The target is a bacteriophage protein from Morganellaceae.

Target sequence: MLVEITLSPIPNQTTSFTIGTDLIDLTLESRLGNIFATVQKNGEYLVCNRICRNLSYICRWLVFVDIEGNTDPQYTGLGSRYKLVWNDEI

Starting nanobody, numbered sequentially rather than by an antibody scheme: EVQLLESGGGEVQPGGSLRLSCAASGFTVSDSFMHWYRQAPGKQREWVSTILTSGSISYAESVKGRFTISRDNAKNTLYLQMSSLRAEDTAVYYCARIEFGRNVRQVWGQGTLVTVKP

Predicted starting complex, target first:
Amino acid sequence: MLVEITLSPIPNQTTSFTIGTDLIDLTLESRLGNIFATVQKNGEYLVCNRICRNLSYICRWLVFVDIEGNTDPQYTGLGSRYKLVWNDEI
Amino acid sequence: EVQLLESGGGEVQPGGSLRLSCAASGFTVSDSFMHWYRQAPGKQREWVSTILTSGSISYAESVKGRFTISRDNAKNTLYLQMSSLRAEDTAVYYCARIEFGRNVRQVWGQGTLVTVKP
């Protein structure tokens, strides 16, 4: 099952969400037309300043999808054209 | 085995209508992000429409109001209802799926040809 992560179309944001019993903290920062992600799971860093590319996992099972083409995420399209999804494992 | 099989293409006059189907096997259509793309001769493949797992739908500006994406979960089939067809809609139409595994990739069908004759 895919879990869609709610995002706002702004250059920098921090959001938290729960996957099962895990608390995920996500920071997205826009720099020079690229988005960089920092992800914590239950306070433990999984990645720091990971560049976000279309269909390329940021960390295990978290990925941006361009639903309108094959371009890398831009902050103006966050939450609409660029969907951030977690592929929920069973 | 994952398969996407498009059908319903053909020749139609301007202003006409066609319904394309994409029969899926090896996965559940409603659990996937499903897309329609098209490729006209000599052009790059272009996005047409998307339906998300949530049921949220989006369309390219060039087809809004004329094309409708839908799915039939019982038949595991994606549809594209095309109306008010124009010469510029002539293309091979592909359905596509984002496959989530160890790698994320876009999986394509073989395509179905739509020809809008002047």

All structures and binding effects described here were predicted by computer, not measured.

## Step 1: F33D + F100P

The nanobody's F33, in CDR1, rested against target residues L2, V65, I67 and V85. Its F100, in CDR3, covered the target's L2, V63, V65, V85 and N87. Replacing both brought a large predicted loss, and the variant could not be placed reliably on the target. Taking two aromatic rings off a mostly hydrophobic surface probably removed important packing, though their effects cannot be separated here.

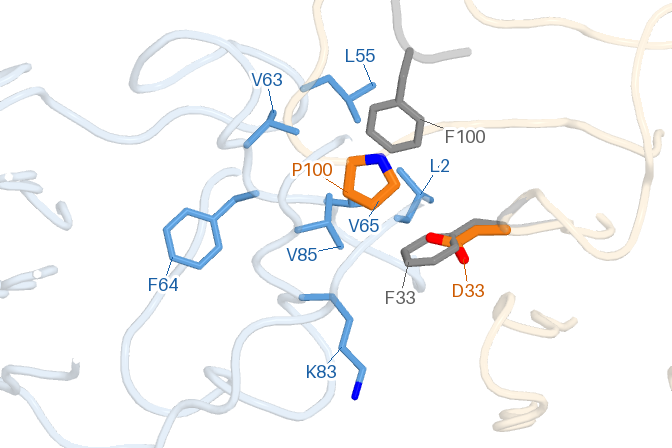
F33D + F100P overlaid on the earlier pose near target L2, V63, V65 and V85, with old side chains in gray, new ones in orange and target residues in blue. Dashes in these pictures mark polar contacts in a single prediction; some don't hold up in repeat predictions, and the text doesn't count them.

## Step 2: I98W + G101F

In CDR3, I98 touched the target's L55 and V65, while the backbone of G101 hydrogen-bonded to target Y57. The pair underperformed the starting design in silico.

W98 lay against target V65, D66 and I67, F101 kept the backbone bond, and binder L52 reached target E4. However, binder W47 and T50 lost their hydrogen bonds to the backbone of target I67. The added bulk may have nudged these partners out of alignment.

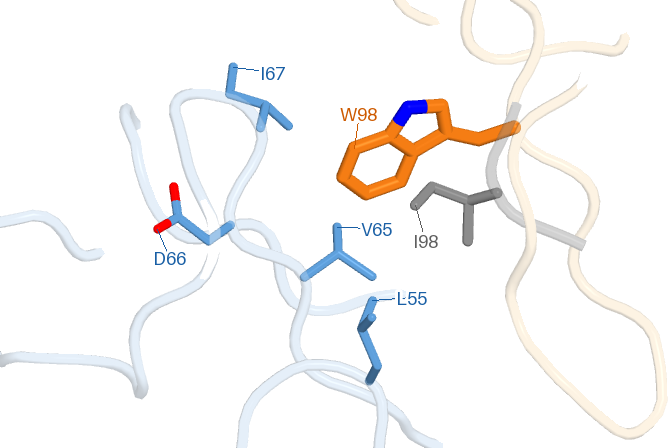
I98W beside target L55, V65, D66 and I67.

## Step 3: F33Y + S54D

This step added a hydroxyl to F33, the ring on target L2, V65, I67 and V85, and put a charge at CDR2's S54, which only grazed target E4. The result was a predicted gain, making this the best design so far.

Y33 traded contact with target L2 for K83, D54 had no steady partner, and binder W47 stopped packing against target I67. Tyrosine plausibly suits a hydrophobic patch with a polar rim, but either change could have contributed.

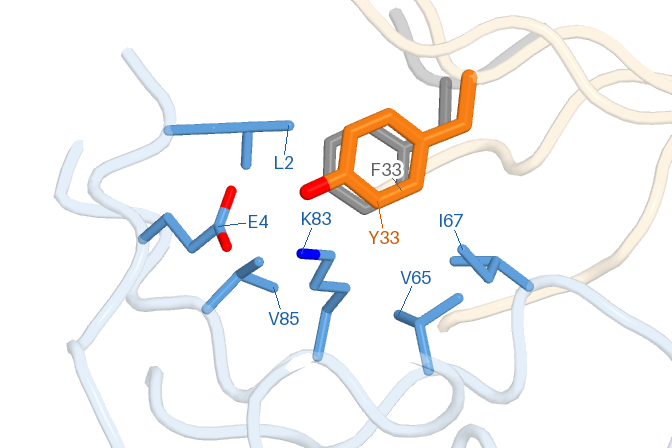
F33Y among target L2, E4, V65, I67, K83 and V85.

## Step 4: S58Y + G101F

S58, in CDR2, brushed the target's E68, and G101 made its backbone bond to target Y57. With aromatic rings at both positions, the variant heavily underperformed the best design so far in silico.

Y58 packed against target I67 and hydrogen-bonded to K83, and F101 still bonded to target Y57. But the nanobody shifted, and its L52 came off target I67. The new contacts may have come at the expense of the overall fit.

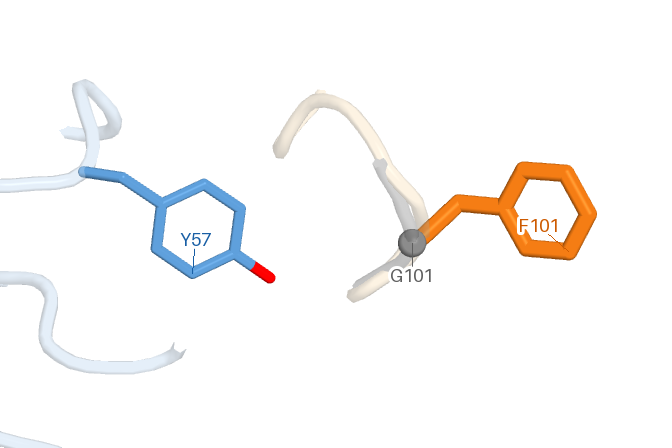
G101F next to target Y57.

## Step 5: V104P

V104, in CDR3, sat against the target's L55, Y57 and V63. Proline here was expected to help, and it was carried forward. P104 kept target L55 and Y57 while giving up V63, so added contact does not explain the gain. Proline restricts the backbone and may hold the loop in a suitable shape.

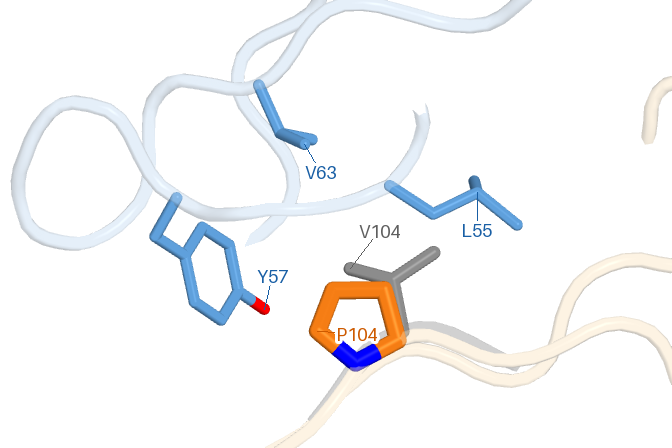
V104P with target L55, Y57 and V63.

## Step 6: D31F + S58T

Both residues were peripheral: D31, in CDR1, lightly touched target L2, as S58 did target E68. The variant outperformed the best design so far in silico and took its place. F31 made no consistent target contact, and T58 still only skimmed target E68, so the contacts offer no explanation.

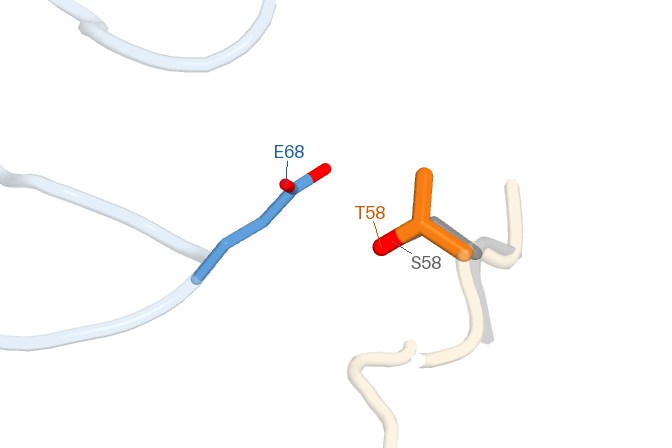
S58T near target E68.

## Step 7: L52Y

L52, in CDR2, leaned on the target's I67. Tyrosine in its place was expected to hurt considerably. Y52 made only glancing contact with target E4, I67 and K83. Binder T50 lost its hydrogen bond to target I67, and binder R97 lost a salt bridge it had by then formed with target E89.

Binder R102 also moved away from the like-charged target R60, but any relief was apparently outweighed. The larger ring probably fitted poorly and disturbed the wider interface.

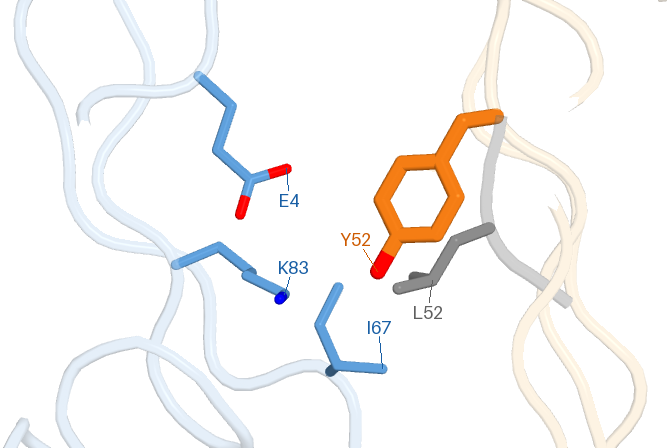
L52Y beside target E4, I67 and K83.

## Step 8: G101L

In the best design so far, the backbone of G101 hydrogen-bonded to both target Y57 and the backbone of target E89. Leucine alone caused a large predicted loss, leaving no dependable model of the complex. Glycine fits tight spaces and allows backbone angles that other residues resist. A need for either property could also account for the earlier losses involving G101F.

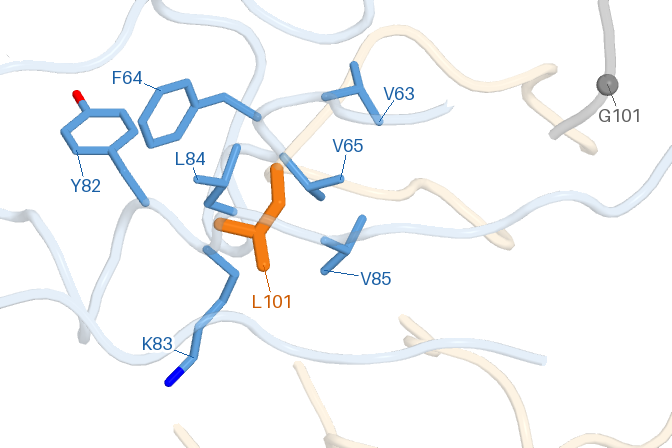
G101L overlaid on the earlier pose, with target V63 to V65 and Y82 to V85.

## Step 9: Y33G

At this point, binder Y33 packed against target L2, I67, K83 and V85 and hydrogen-bonded to E4. Removing its side chain made the design underperform badly in silico. No convincing binding arrangement emerged, probably because glycine can replace neither the ring's packing nor the hydroxyl's bond.

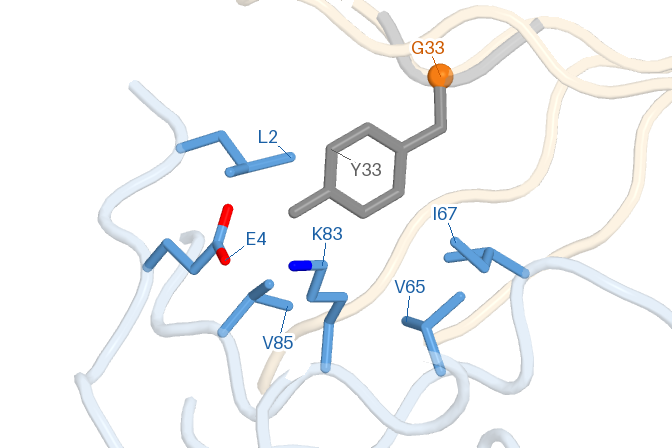
Y33G overlaid on the earlier pose near target L2, E4, I67, K83 and V85.

## Step 10: Y33V

Here a small hydrophobic side chain replaced the Y33 ring, which spanned target L2, I67, K83 and V85. The predicted loss was large, and the nanobody's placement was uncertain. Hydrophobic character alone seems insufficient: valine is short and branched, and probably cannot cover the same surface.

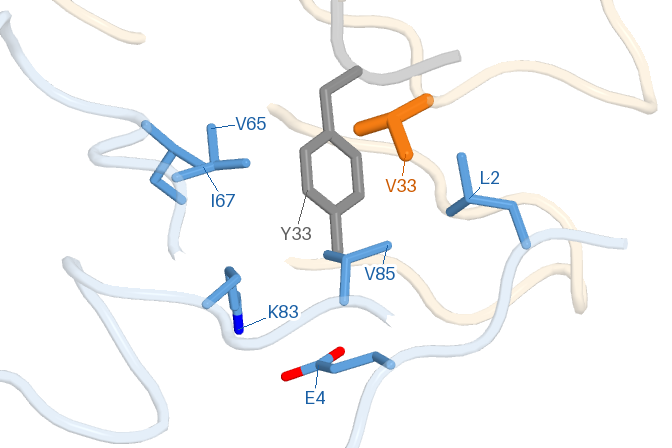
Y33V among target L2, E4, V65, I67, K83 and V85.

## Step 11: Y33S + L52E

Binder Y33 and L52 both touched the target's I67, with Y33 also bonding to target E4. Serine and glutamate at these positions were expected to hurt severely, and no trustworthy pose was found. Serine's hydroxyl likely lacks tyrosine's reach, while glutamate would bring a charge against a nonpolar side chain. Either could be responsible.

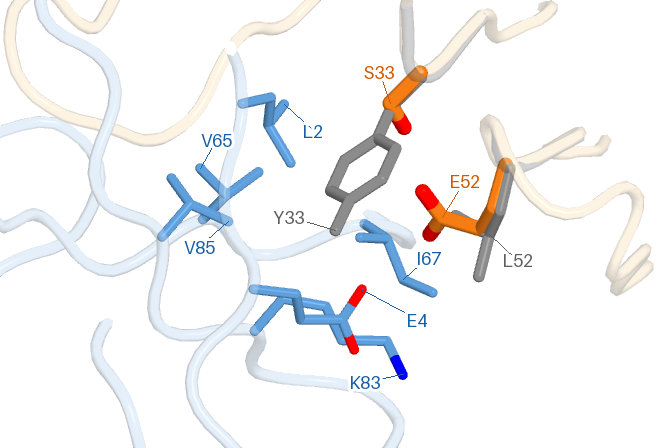
Y33S + L52E overlaid on the earlier pose around target E4, V65, I67 and K83.

## Step 12: I98M + G101M

Methionines replaced I98, which touched target L55 and V65, and G101, which bonded to target Y57 and E89. In silico, this variant underperformed by a wide margin.

M98 kept isoleucine's partners, and binder F100 gained a backbone hydrogen bond to target N87. M101 held on to target Y57 but not E89, which also lost its salt bridge with binder R97. Binder R102 drew away from target R60. A side chain at 101 may have rearranged CDR3, consistent with step 8, although M98 could share the blame.

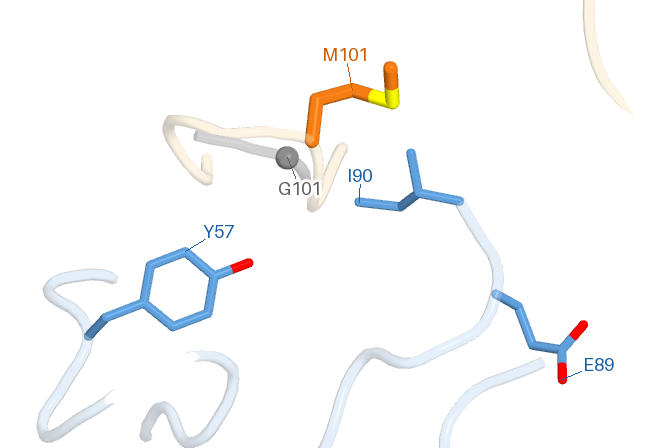
G101M with target Y57, E89 and I90.

## Step 13: T50Q + T58A

In CDR2, T50 hydrogen-bonded to the backbone of target I67, while T58 hardly reached target E68. Changing both gave a steep predicted loss, with no reliable pose to inspect. Glutamine may be too long to reproduce threonine's close backbone bond, but its effect was not separated from that of T58A.

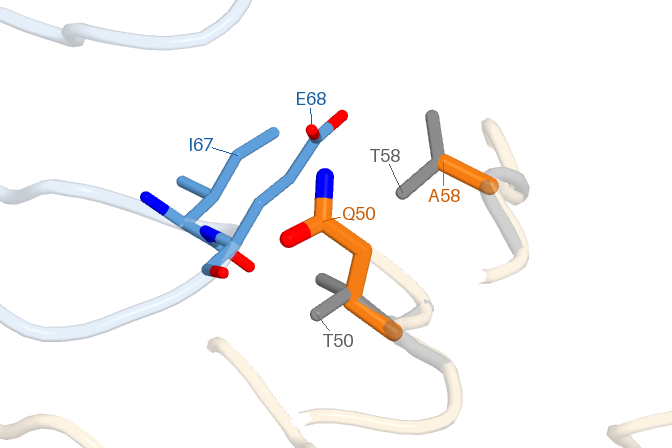
T50Q + T58A overlaid on the earlier pose beside target I67 and E68.

## Step 14: Y33D + R97H

Y33 covered the patch around target I67 and V85 and bonded to target E4, while CDR3's R97 paired with target E89. The double change was expected to hurt greatly, and the complex could not be modelled with confidence. Aspartate would remove the ring and place a negative charge near target E4. Histidine, shorter than arginine and mostly neutral, would probably not sustain the salt bridge.

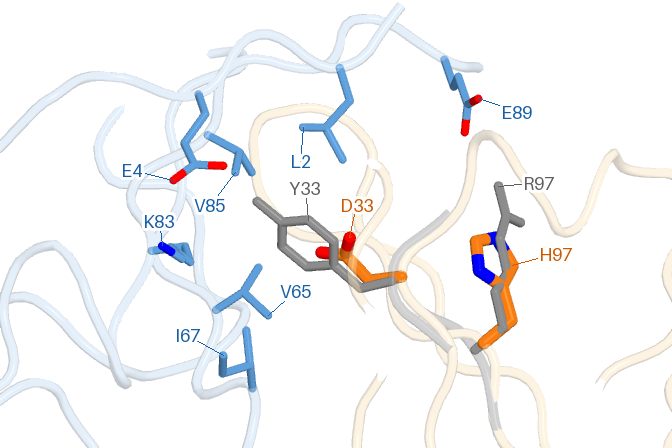
Y33D + R97H overlaid on the earlier pose, with target E4, I67, V85 and E89.

## Step 15: Y33F + P104V

These changes restored two starting residues, replacing Y33, with its bond to target E4, and P104, which rested on target L55 and Y57. The variant underperformed in silico.

F33 kept the ring's packing partners but lacked the hydrogen bond, and V104 regained target V63. Since proline had beaten valine in step 5, its removal probably contributed. The missing hydroxyl may have mattered too.

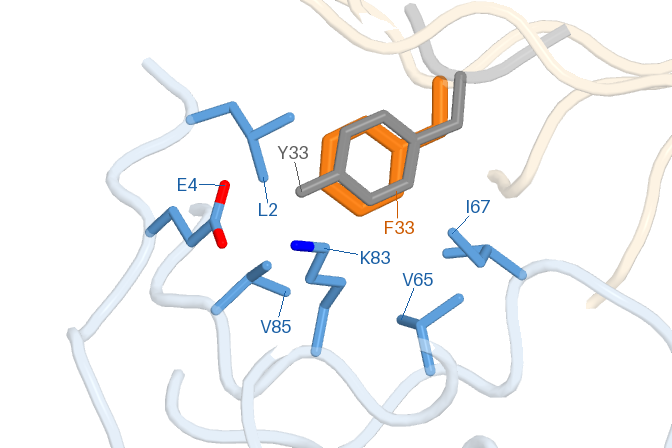
Y33F near target L2, E4, I67, K83 and V85.

## Step 16: Y33W + P104A

Tryptophan replaced Y33, whose partners included target L2 and E4, and alanine replaced P104 on target L55 and Y57. The outcome was a predicted loss.

W33 packed against target V65, I67, K83 and V85 but gave up L2 and E4, while A104 touched only target L55. Binder W47 reached target G69, and binder T58 packed against and hydrogen-bonded to target E68, yet binder R97 lost its bridge to target E89. A larger ring seems able to occupy the patch, but the new contacts apparently did not make up for those lost.

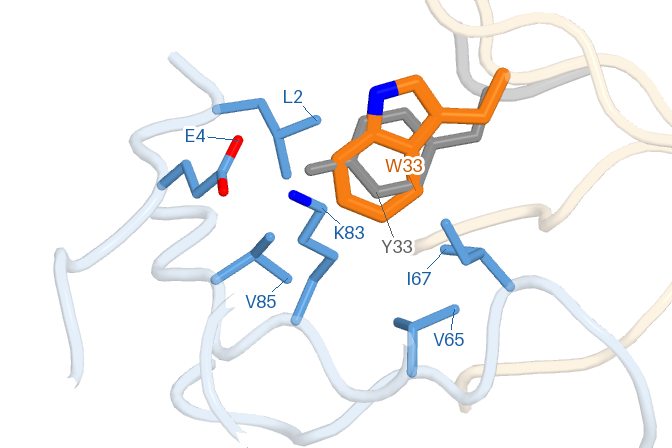
Y33W among target L2, E4, V65, I67, K83 and V85.

## The final design

The best design overall came from step 6 and carried D31F + F33Y + S54D + S58T + V104P. It far outperformed the starting nanobody in silico, and its interface was predicted with confidence.

Final sequence: EVQLLESGGGEVQPGGSLRLSCAASGFTVSFSYMHWYRQAPGKQREWVSTILTDGSITYAESVKGRFTISRDNAKNTLYLQMSSLRAEDTAVYYCARIEFGRNPRQVWGQGTLVTVKP

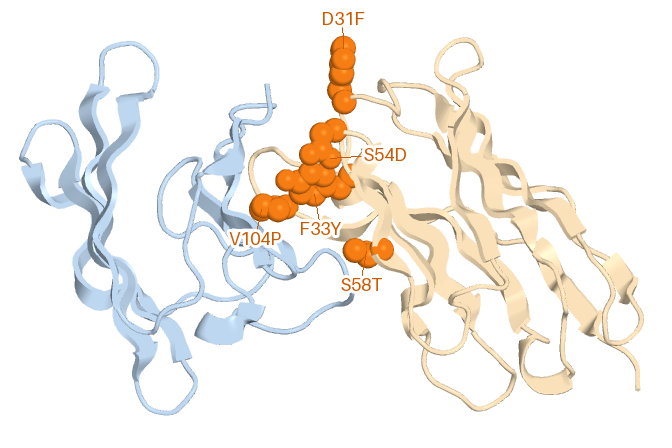
The whole final complex, with the target in pale blue, the binder in pale orange and side chains that differ from the start as orange spheres.

## What this target wants from a binder

The predictions favor an aromatic ring at binder position 33, over the target's L2, I67, K83 and V85. The best designs had tyrosine, which can also bond to target E4. Binder L52, I98 and F100 extended the hydrophobic cover across target I67, L55, V63 and V65, although positions 98 and 100 were never changed alone.

Polar contacts accompanied this packing. Binder H35, framework W47 and T50 hydrogen-bonded to the backbone of target I67, and binder R97 formed a salt bridge with target E89. In CDR3, the predictions favor glycine at 101, bonding through its backbone to target Y57 and E89, and proline at 104, against target L55 and Y57.

They argue against small or charged residues at binder position 33, bulky ones at 101 and tyrosine at 52. Variants that gained contacts elsewhere while losing bonds to target I67 or E89 were still predicted to bind less well.